# Fitting a nanobody to a ubiquitin-like domain

This site on a ubiquitin-like domain-containing protein from Percomorphaceae poses a mixed chemical problem. Its strands place nonpolar side chains beside a charged arginine, while its glycine-rich tail offers backbone groups that can hydrogen-bond with either water or a binder.

Target sequence: MGKFQIKVIGLKGDENIIDLCHSEKKMQTMTVLDAKKKIITKLNIKVDIRMVFTTEPLEESSQLQQYGIRHMSTIHVVARMPGGI

Starting nanobody (VHH): QVQLVESGGALVQPGGSLRLSCAASGFTFSNYAMRWYRQAPGKEREWVAGISPGGSETKYEDSVKGRFTISRDDARNTVYLQMNSLKPEDTAVYYCAKSVRFGGETYVSYWGQGTQVTVSS

Predicted complex (target, then binder):
Amino acid sequence: MGKFQIKVIGLKGDENIIDLCHSEKKMQTMTVLDAKKKIITKLNIKVDIRMVFTTEPLEESSQLQQYGIRHMSTIHVVARMPGGI
Amino acid sequence: QVQLVESGGALVQPGGSLRLSCAASGFTFSNYAMRWYRQAPGKEREWVAGISPGGSETKYEDSVKGRFTISRDDARNTVYLQMNSLKPEDTAVYYCAKSVRFGGETYVSYWGQGTQVTVSS
């Protein structure tokens, strides 16, 4: 059984490999929220983030597979921060 | 790959001035609003100023209005923060940020590494 991983591009442009799960069946049912929690924990992120795949912001209740996310897909994170403009 | 590199932070006395720069690369700079944030030790990162694409609109956090000026030079892919009449409470790491919009909300898509500003007598 191989690891299911994604590449996460952080807010500083850093690349991080994140282990999501160890089975294809679990990855097929994993939600965006599930992945977000792992990303936050692994990267010690202290702000609210949203995941983006290609140009599409991801809905947290949706499954990763609904977006075509596969092993070593690249995910960008964006942060919700107060401020004008 | 997106990069934002802040510079110009220094130690200055109260009442002094500094100009911060943020050099941007890896994206079409002129299409994006840009922001400055700051973070003092033990505090949350807070918004300082923002500037629209093209520079036609600027906004400031109340405590810096009249003292700080945000500007941009799209030919040089650079955003600036001119800081005048500096006070000890302006001491912080200053971060440049690229803004993006989704669903009517604004997010930060990238932070710079930060530049330290220290205002001390």
């Amino acid at each position: 059984m191989g690891k299911f991983q994604i590449k996460v591009i952080g807010l500083k442009g850093d690349e991080n490999i994140i282990d999501l799960c160890h089975s294809e069946k679990k990855m097929q049912t994993m939600t965006v929220l599930d992945a977000k929690k792992k990303i936050i924990t692994k990267l010690n992120i202290k702000v609210d983030i949203r995941m983006v795949f290609t140009t599409e912001p991801l809905e947290e209740s949706s499954q990763l597979q609904q977006y075509g996310i596969r092993h070593m897909s690249t995910i960008h994170v964006v942060a919700r921060m107060p401020g004008g403009i | 790959q997106v990069q934002l590199v802040e510079s110009g932070g220094a130690l200055v006395q109260p009442g002094g001035s500094l100009r911060l720069s943020c050099a941007a690369s890896g994206f079409t700079f002129s299409n994006y609003a840009m922001r400055w944030y700051r973070q003092a030790p033990g505090k949350e990162r807070e918004w300082v100023a923002g500037i629209s694409p093209g520079g036609s609109e600027t906004k400031y956090e109340d405590s810096v209005k009249g003292r700080f000026t945000i500007s941009r030079d799209d030919a040089r892919n650079t955003v600036y923060l001119q800081m005048n009449s500096l006070k000890p409470e302006d001491t912080a790491v200053y971060y440049c940020a690229k803004s993006v919009r989704f669903g009517g909300e604004t997010y930060v898509s990238y932070w710079g590494q930060g530049t330290q500003v220290t205002v001390s007598s």

Residues are numbered sequentially along each chain, not by an antibody scheme. All structures and outcomes here are computed predictions, untested by experiment.

## 1. F102L

Does the F102L variant still hold onto the target as well as before?

Prediction: No, it holds on less well. In the binder's CDR3, Phe102 rests against target Val52, Pro57 and Val78. Leucine is also nonpolar but smaller, and this variant cannot be placed reliably enough to show what it touches.

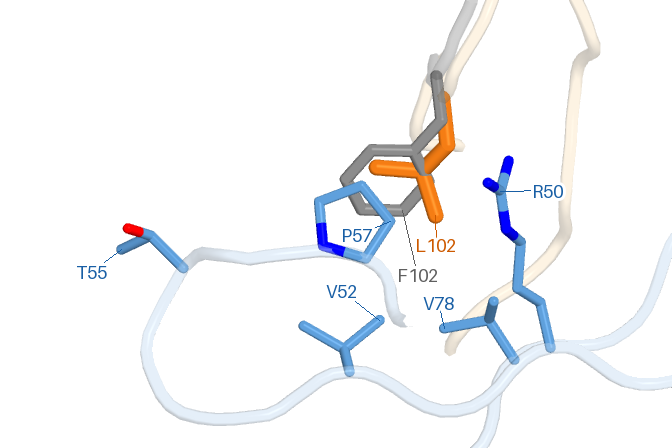
F102L near target Val52, Pro57 and Val78, with the old side chain gray, the new one orange and target residues blue. Throughout, dashed lines are the polar contacts of just the one model drawn; the description keeps to bonds found in a majority of the models.

## 2. S99T

What would you expect from S99T?

Prediction: Weaker binding, likely. Ser99 in CDR3 only grazes target Ile85. Threonine adds a methyl group, but the variant's pose is uncertain, and so faint a contact does not explain the loss.

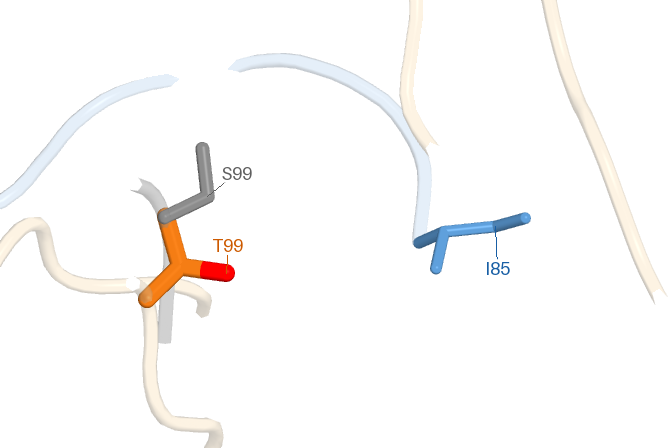
S99T beside target Ile85.

## 3. S99N and F102N

Do S99N and F102N improve binding?

Prediction: No, they make it far worse, and no reliable pose emerges. A polar amide at binder position 102 may suit the nonpolar patch around target Val52 poorly, though S99N could share the blame.

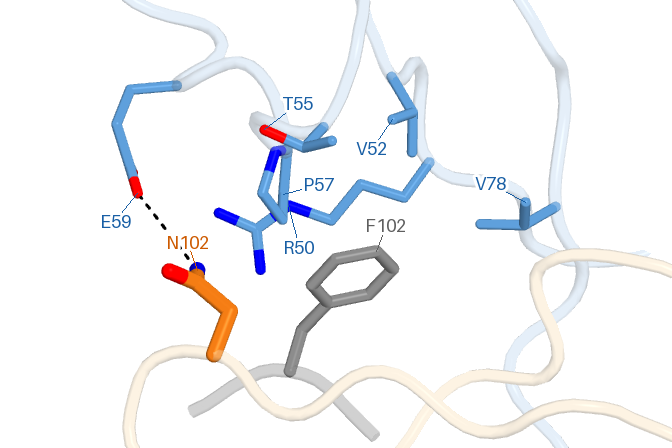
F102N near target Val52, Pro57 and Val78.

## 4. F102L and Y107L

With F102L and Y107L, does the binder hold on as well as before?

Prediction: No, it holds on less well. Tyr107 in CDR3 lies across target Arg50, Val78, Ala79 and Arg80. Leucine would probably cover less of them, but the new contacts are unclear, and F102L already hurts this parent sequence on its own.

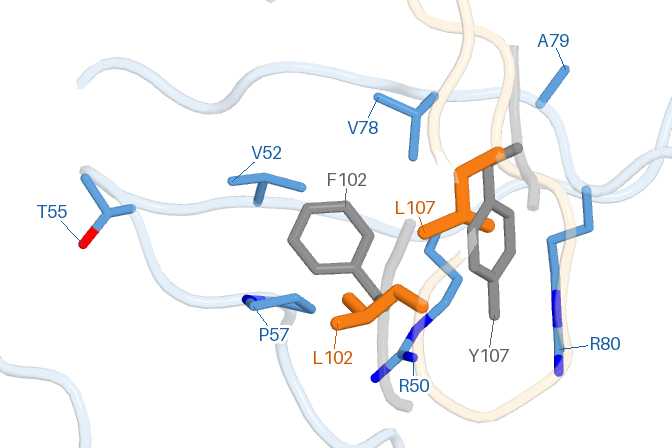
Y107L and F102L near target Arg50, Val52, Val78 and Arg80.

## 5. F102W and Y107Q

What would you expect from F102W with Y107Q?

Prediction: Much weaker binding, likely. The binder gains a larger ring where it met target Val52 and Pro57, and loses the ring beside target Arg50 and Arg80. Without a dependable pose, crowding cannot be told apart from lost packing.

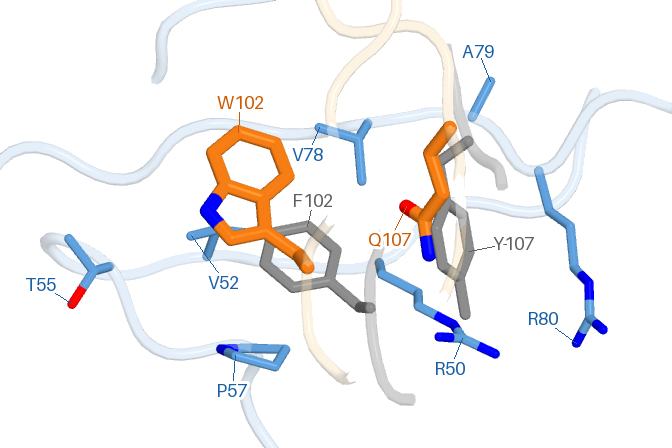
F102W and Y107Q near target Arg50, Val52, Pro57 and Arg80.

## 6. S99I and S109L

Do S99I and S109L improve binding?

Prediction: Yes. In CDR3, Ser109 only brushes target Leu11, Val77 and Val78, whereas Leu109 nestles against target Val52 and His76 and hydrogen-bonds to His76 through its own backbone. Binder Ile99, like the serine, hardly meets target Ile85.

Backbone pairing also shifts: binder Thr106 gains a bond to target Met81, while binder Val108 loses its bond to target Ala79. Neither substitution can be credited alone, and both enter the parent sequence.

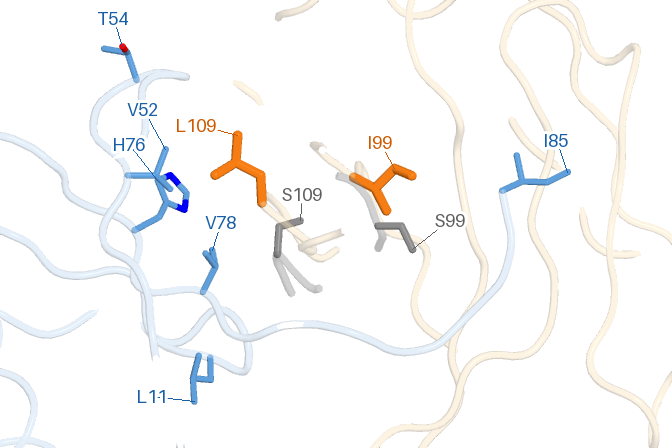
S109L and S99I with target Val52, His76 and Ile85.

## 7. F102L

On this parent sequence, does the F102L variant hold on as well as before?

Prediction: No, it holds on less well. Binder Phe102 presses against target Val52 and Pro57, which Leu102 scarcely reaches. Hydrogen bonds from binder Leu109 to target His76 and from binder Trp111 to target Leu11 also go, so the cost may extend beyond the missing ring.

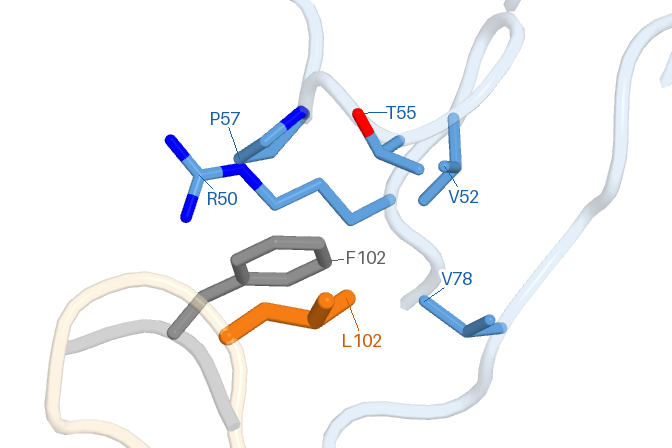
F102L beside target Val52 and Pro57.

## 8. R101P

What would you expect from R101P?

Prediction: Weaker binding, likely. Arg101 in CDR3 merely skims target Ile85, and proline makes no lasting contact. Neighbouring Phe102 trades target Val52 for Arg50, suggesting that proline's constrained backbone reshapes the loop.

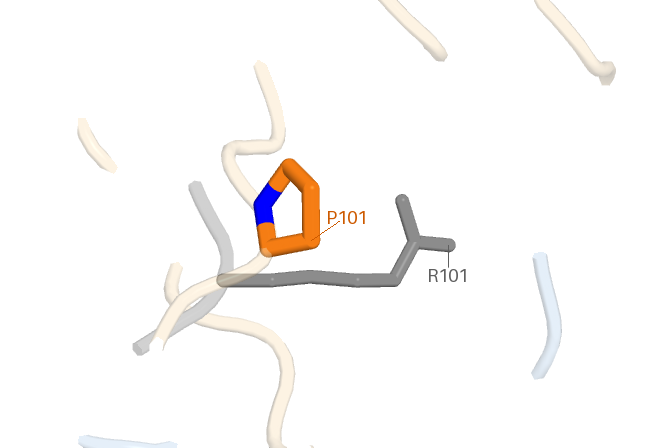
R101P, with the old binder laid onto the new pose and no target residue close enough to draw.

## 9. E57M and L109S

Do E57M and L109S improve binding?

Prediction: Yes. In CDR2, Met57 touches target Ile85 more lightly than Glu57 does, and restoring binder Ser109 gives up the leucine's contacts with target Val52 and His76. However, binder Ala33 now meets Ile85, and binder Tyr107 hydrogen-bonds to target Arg50. Backbone pairing returns to binder Val108 and target Ala79, at the expense of the Thr106 bond.

A better-seated CDR3 may outweigh the lost packing, although the two substitutions are not separated. The parent sequence now differs from the start by E57M and S99I.

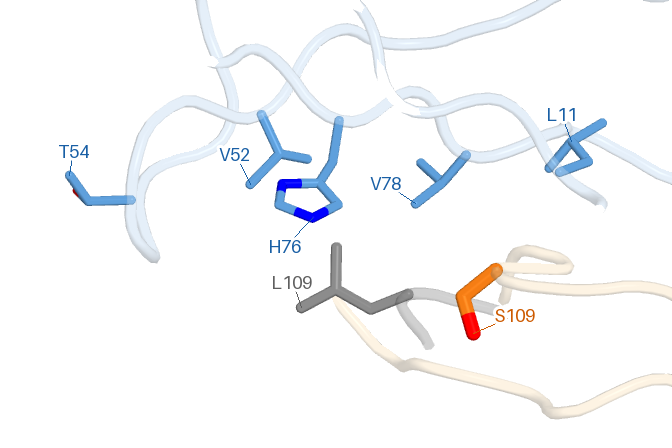
L109S near target Leu11, Val52, His76 and Val78.

## 10. R35Q and V108F

With R35Q and V108F, does the binder hold on as well as before?

Prediction: No, it holds on far less well. Arg35 in CDR1 hydrogen-bonds to the backbone of target Gly83, Gly84 and Ile85, while binder Val108 leans on target Met81. Shorter, neutral glutamine may lose the tail, or phenylalanine may crowd Met81. The pose is too uncertain to decide.

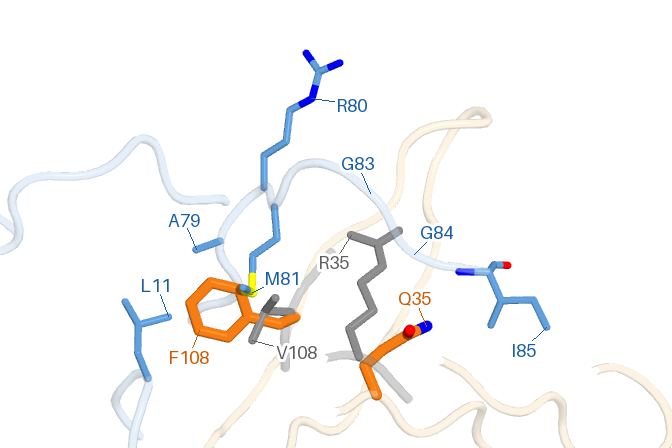
V108F and R35Q with target Ala79, Met81 and Gly83 to Ile85.

## 11. Y107A

What would you expect from Y107A?

Prediction: Weaker binding, likely. Alanine keeps contact with target Val78 but loses the tyrosine's hydrogen bond and its coverage of Arg50, Ala79 and Arg80. A new salt bridge from binder Glu105 to target Arg50 apparently does not compensate.

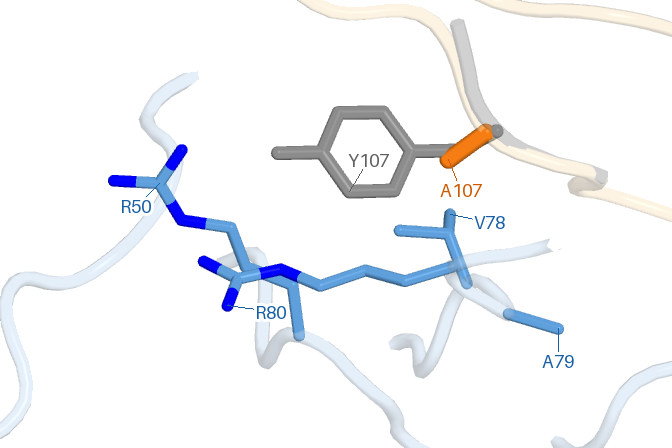
Y107A with target Arg50, Val78, Ala79 and Arg80.

## 12. F102L

Does F102L improve binding in the present parent sequence?

Prediction: Yes. Binder Phe102 sits against target Val52, Pro57 and Val78, while Leu102 only brushes these and Thr55, so the contacts do not explain the gain. The same substitution fares worse in variants 1 and 7, which implies that its value depends on the surrounding sequence. F102L is carried forward.

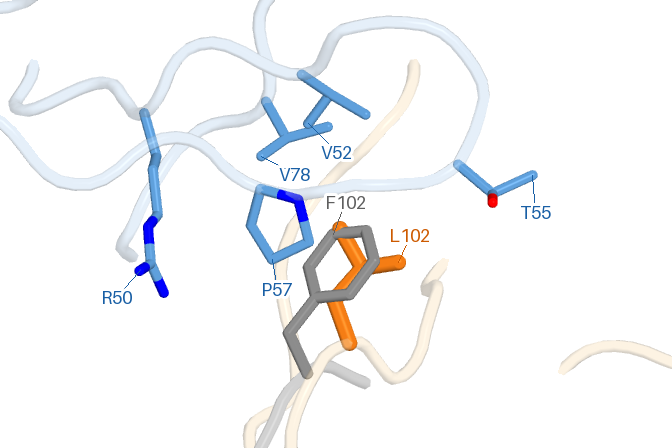
F102L near target Val52, Thr55, Pro57 and Val78.

## 13. R35N and V100I

With R35N and V100I, is the target held as well as before?

Prediction: No, far less well. Binder Asn35 just reaches target Gly84 and Ile85, without arginine's hydrogen bonds, and binder Ala33 loses Ile85. In CDR3, Ile100 grazes target Val78 much as valine does. Release of the tail is the likelier cause, though R35N is not tested alone.

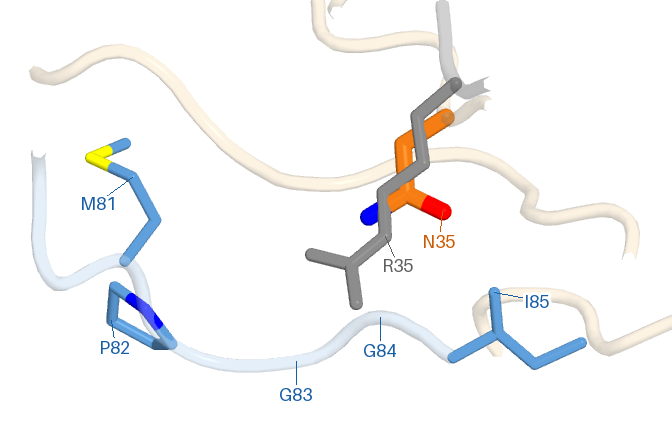
R35N beside the target tail, Met81 to Ile85.

## 14. V100Y and Y110H

What would you expect from V100Y with Y110H?

Prediction: Much weaker binding, likely. Binder Tyr100 makes fuller contact with target Val78 than valine does. Yet binder Tyr110 lies against target Lys12 and Gly13, whereas His110 only skims Leu11 and Gly13. Either reduced coverage of that loop or the added bulk at position 100 could be responsible.

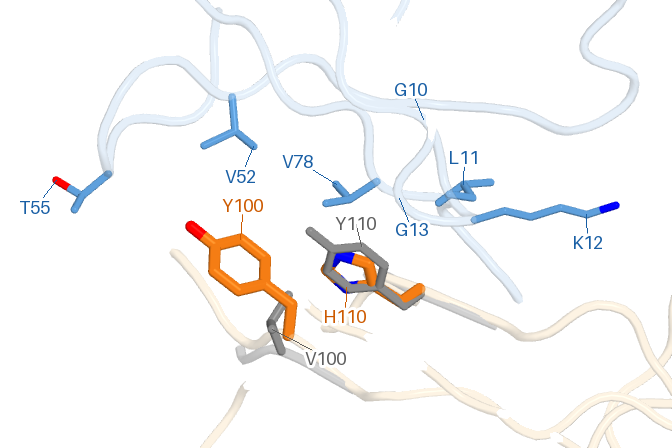
Y110H and V100Y with target Leu11, Lys12, Gly13 and Val78.

## 15. Y107T

Does Y107T improve binding?

Prediction: No, it makes binding far worse, and the variant has no trustworthy pose. Like alanine, threonine is probably too short to replace the ring against target Arg50 and Arg80, even though it retains a hydroxyl group.

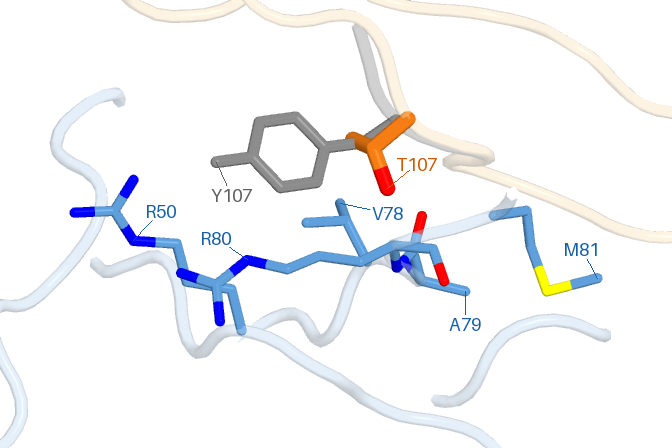
Y107T laid onto the earlier design's pose, near target Arg50, Val78 and Arg80.

## 16. R35I and S109G

With R35I and S109G, does the binder hold on as well as before?

Prediction: No, it holds on far less well. Isoleucine's side chain cannot replace arginine's hydrogen bonds to the target tail. Glycine removes a serine that lightly touches the target and may loosen CDR3. Both explanations are tentative because the pose is unresolved.

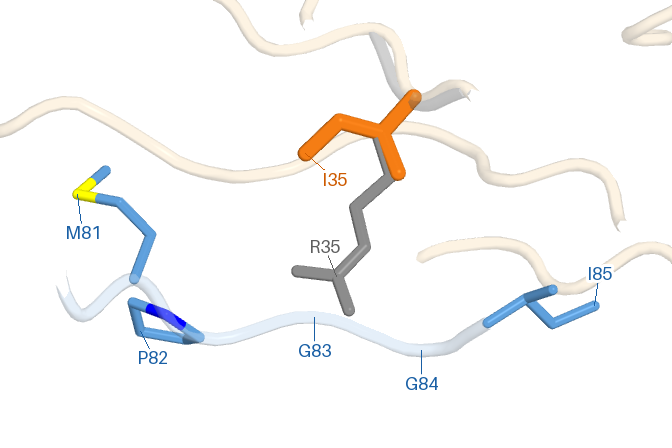
R35I laid onto the earlier design's pose, beside target Met81 to Ile85.

## What this target wants from a binder

Variant 12, carrying E57M, S99I and F102L, is the best overall. It is predicted to bind far better than the start, with a confidently modelled interface.

Final sequence: QVQLVESGGALVQPGGSLRLSCAASGFTFSNYAMRWYRQAPGKEREWVAGISPGGSMTKYEDSVKGRFTISRDDARNTVYLQMNSLKPEDTAVYYCAKIVRLGGETYVSYWGQGTQVTVSS

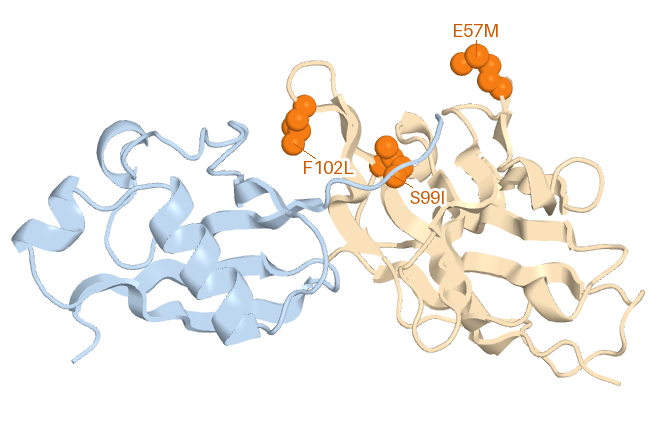
The final complex, with the target pale blue, the binder pale orange and side chains that differ from the start as orange spheres.

The predictions favor a binder that grips the target's tail. Binder Arg35 supplies a long hydrogen-bond donor for the tail's backbone. Around it, framework Tyr37, Arg45 and Trp111 meet target Met81, Trp47 covers the tail's glycines, and binder Ala33 and Lys59 contact target Ile85.

In CDR3, they favor tyrosine at 107, with its broad ring and hydrogen bond to target Arg50. The best variant also keeps aromatic Tyr110 against target Lys12 and Gly13, and pairs the backbones of Val108 and Trp111 with target Ala79 and Leu11, respectively. Nonpolar Met57 and Ile99 belong to the favored combination without individual proof, and Leu102 helps only in the parent sequence that has both, along with Ser109.

The predictions disfavor small side chains at binder position 107 and proline at 101, as well as threonine at 99 in the starting sequence. Replacing Arg35 or Tyr110, or making position 102 polar, also looks costly, though that evidence comes only from paired substitutions.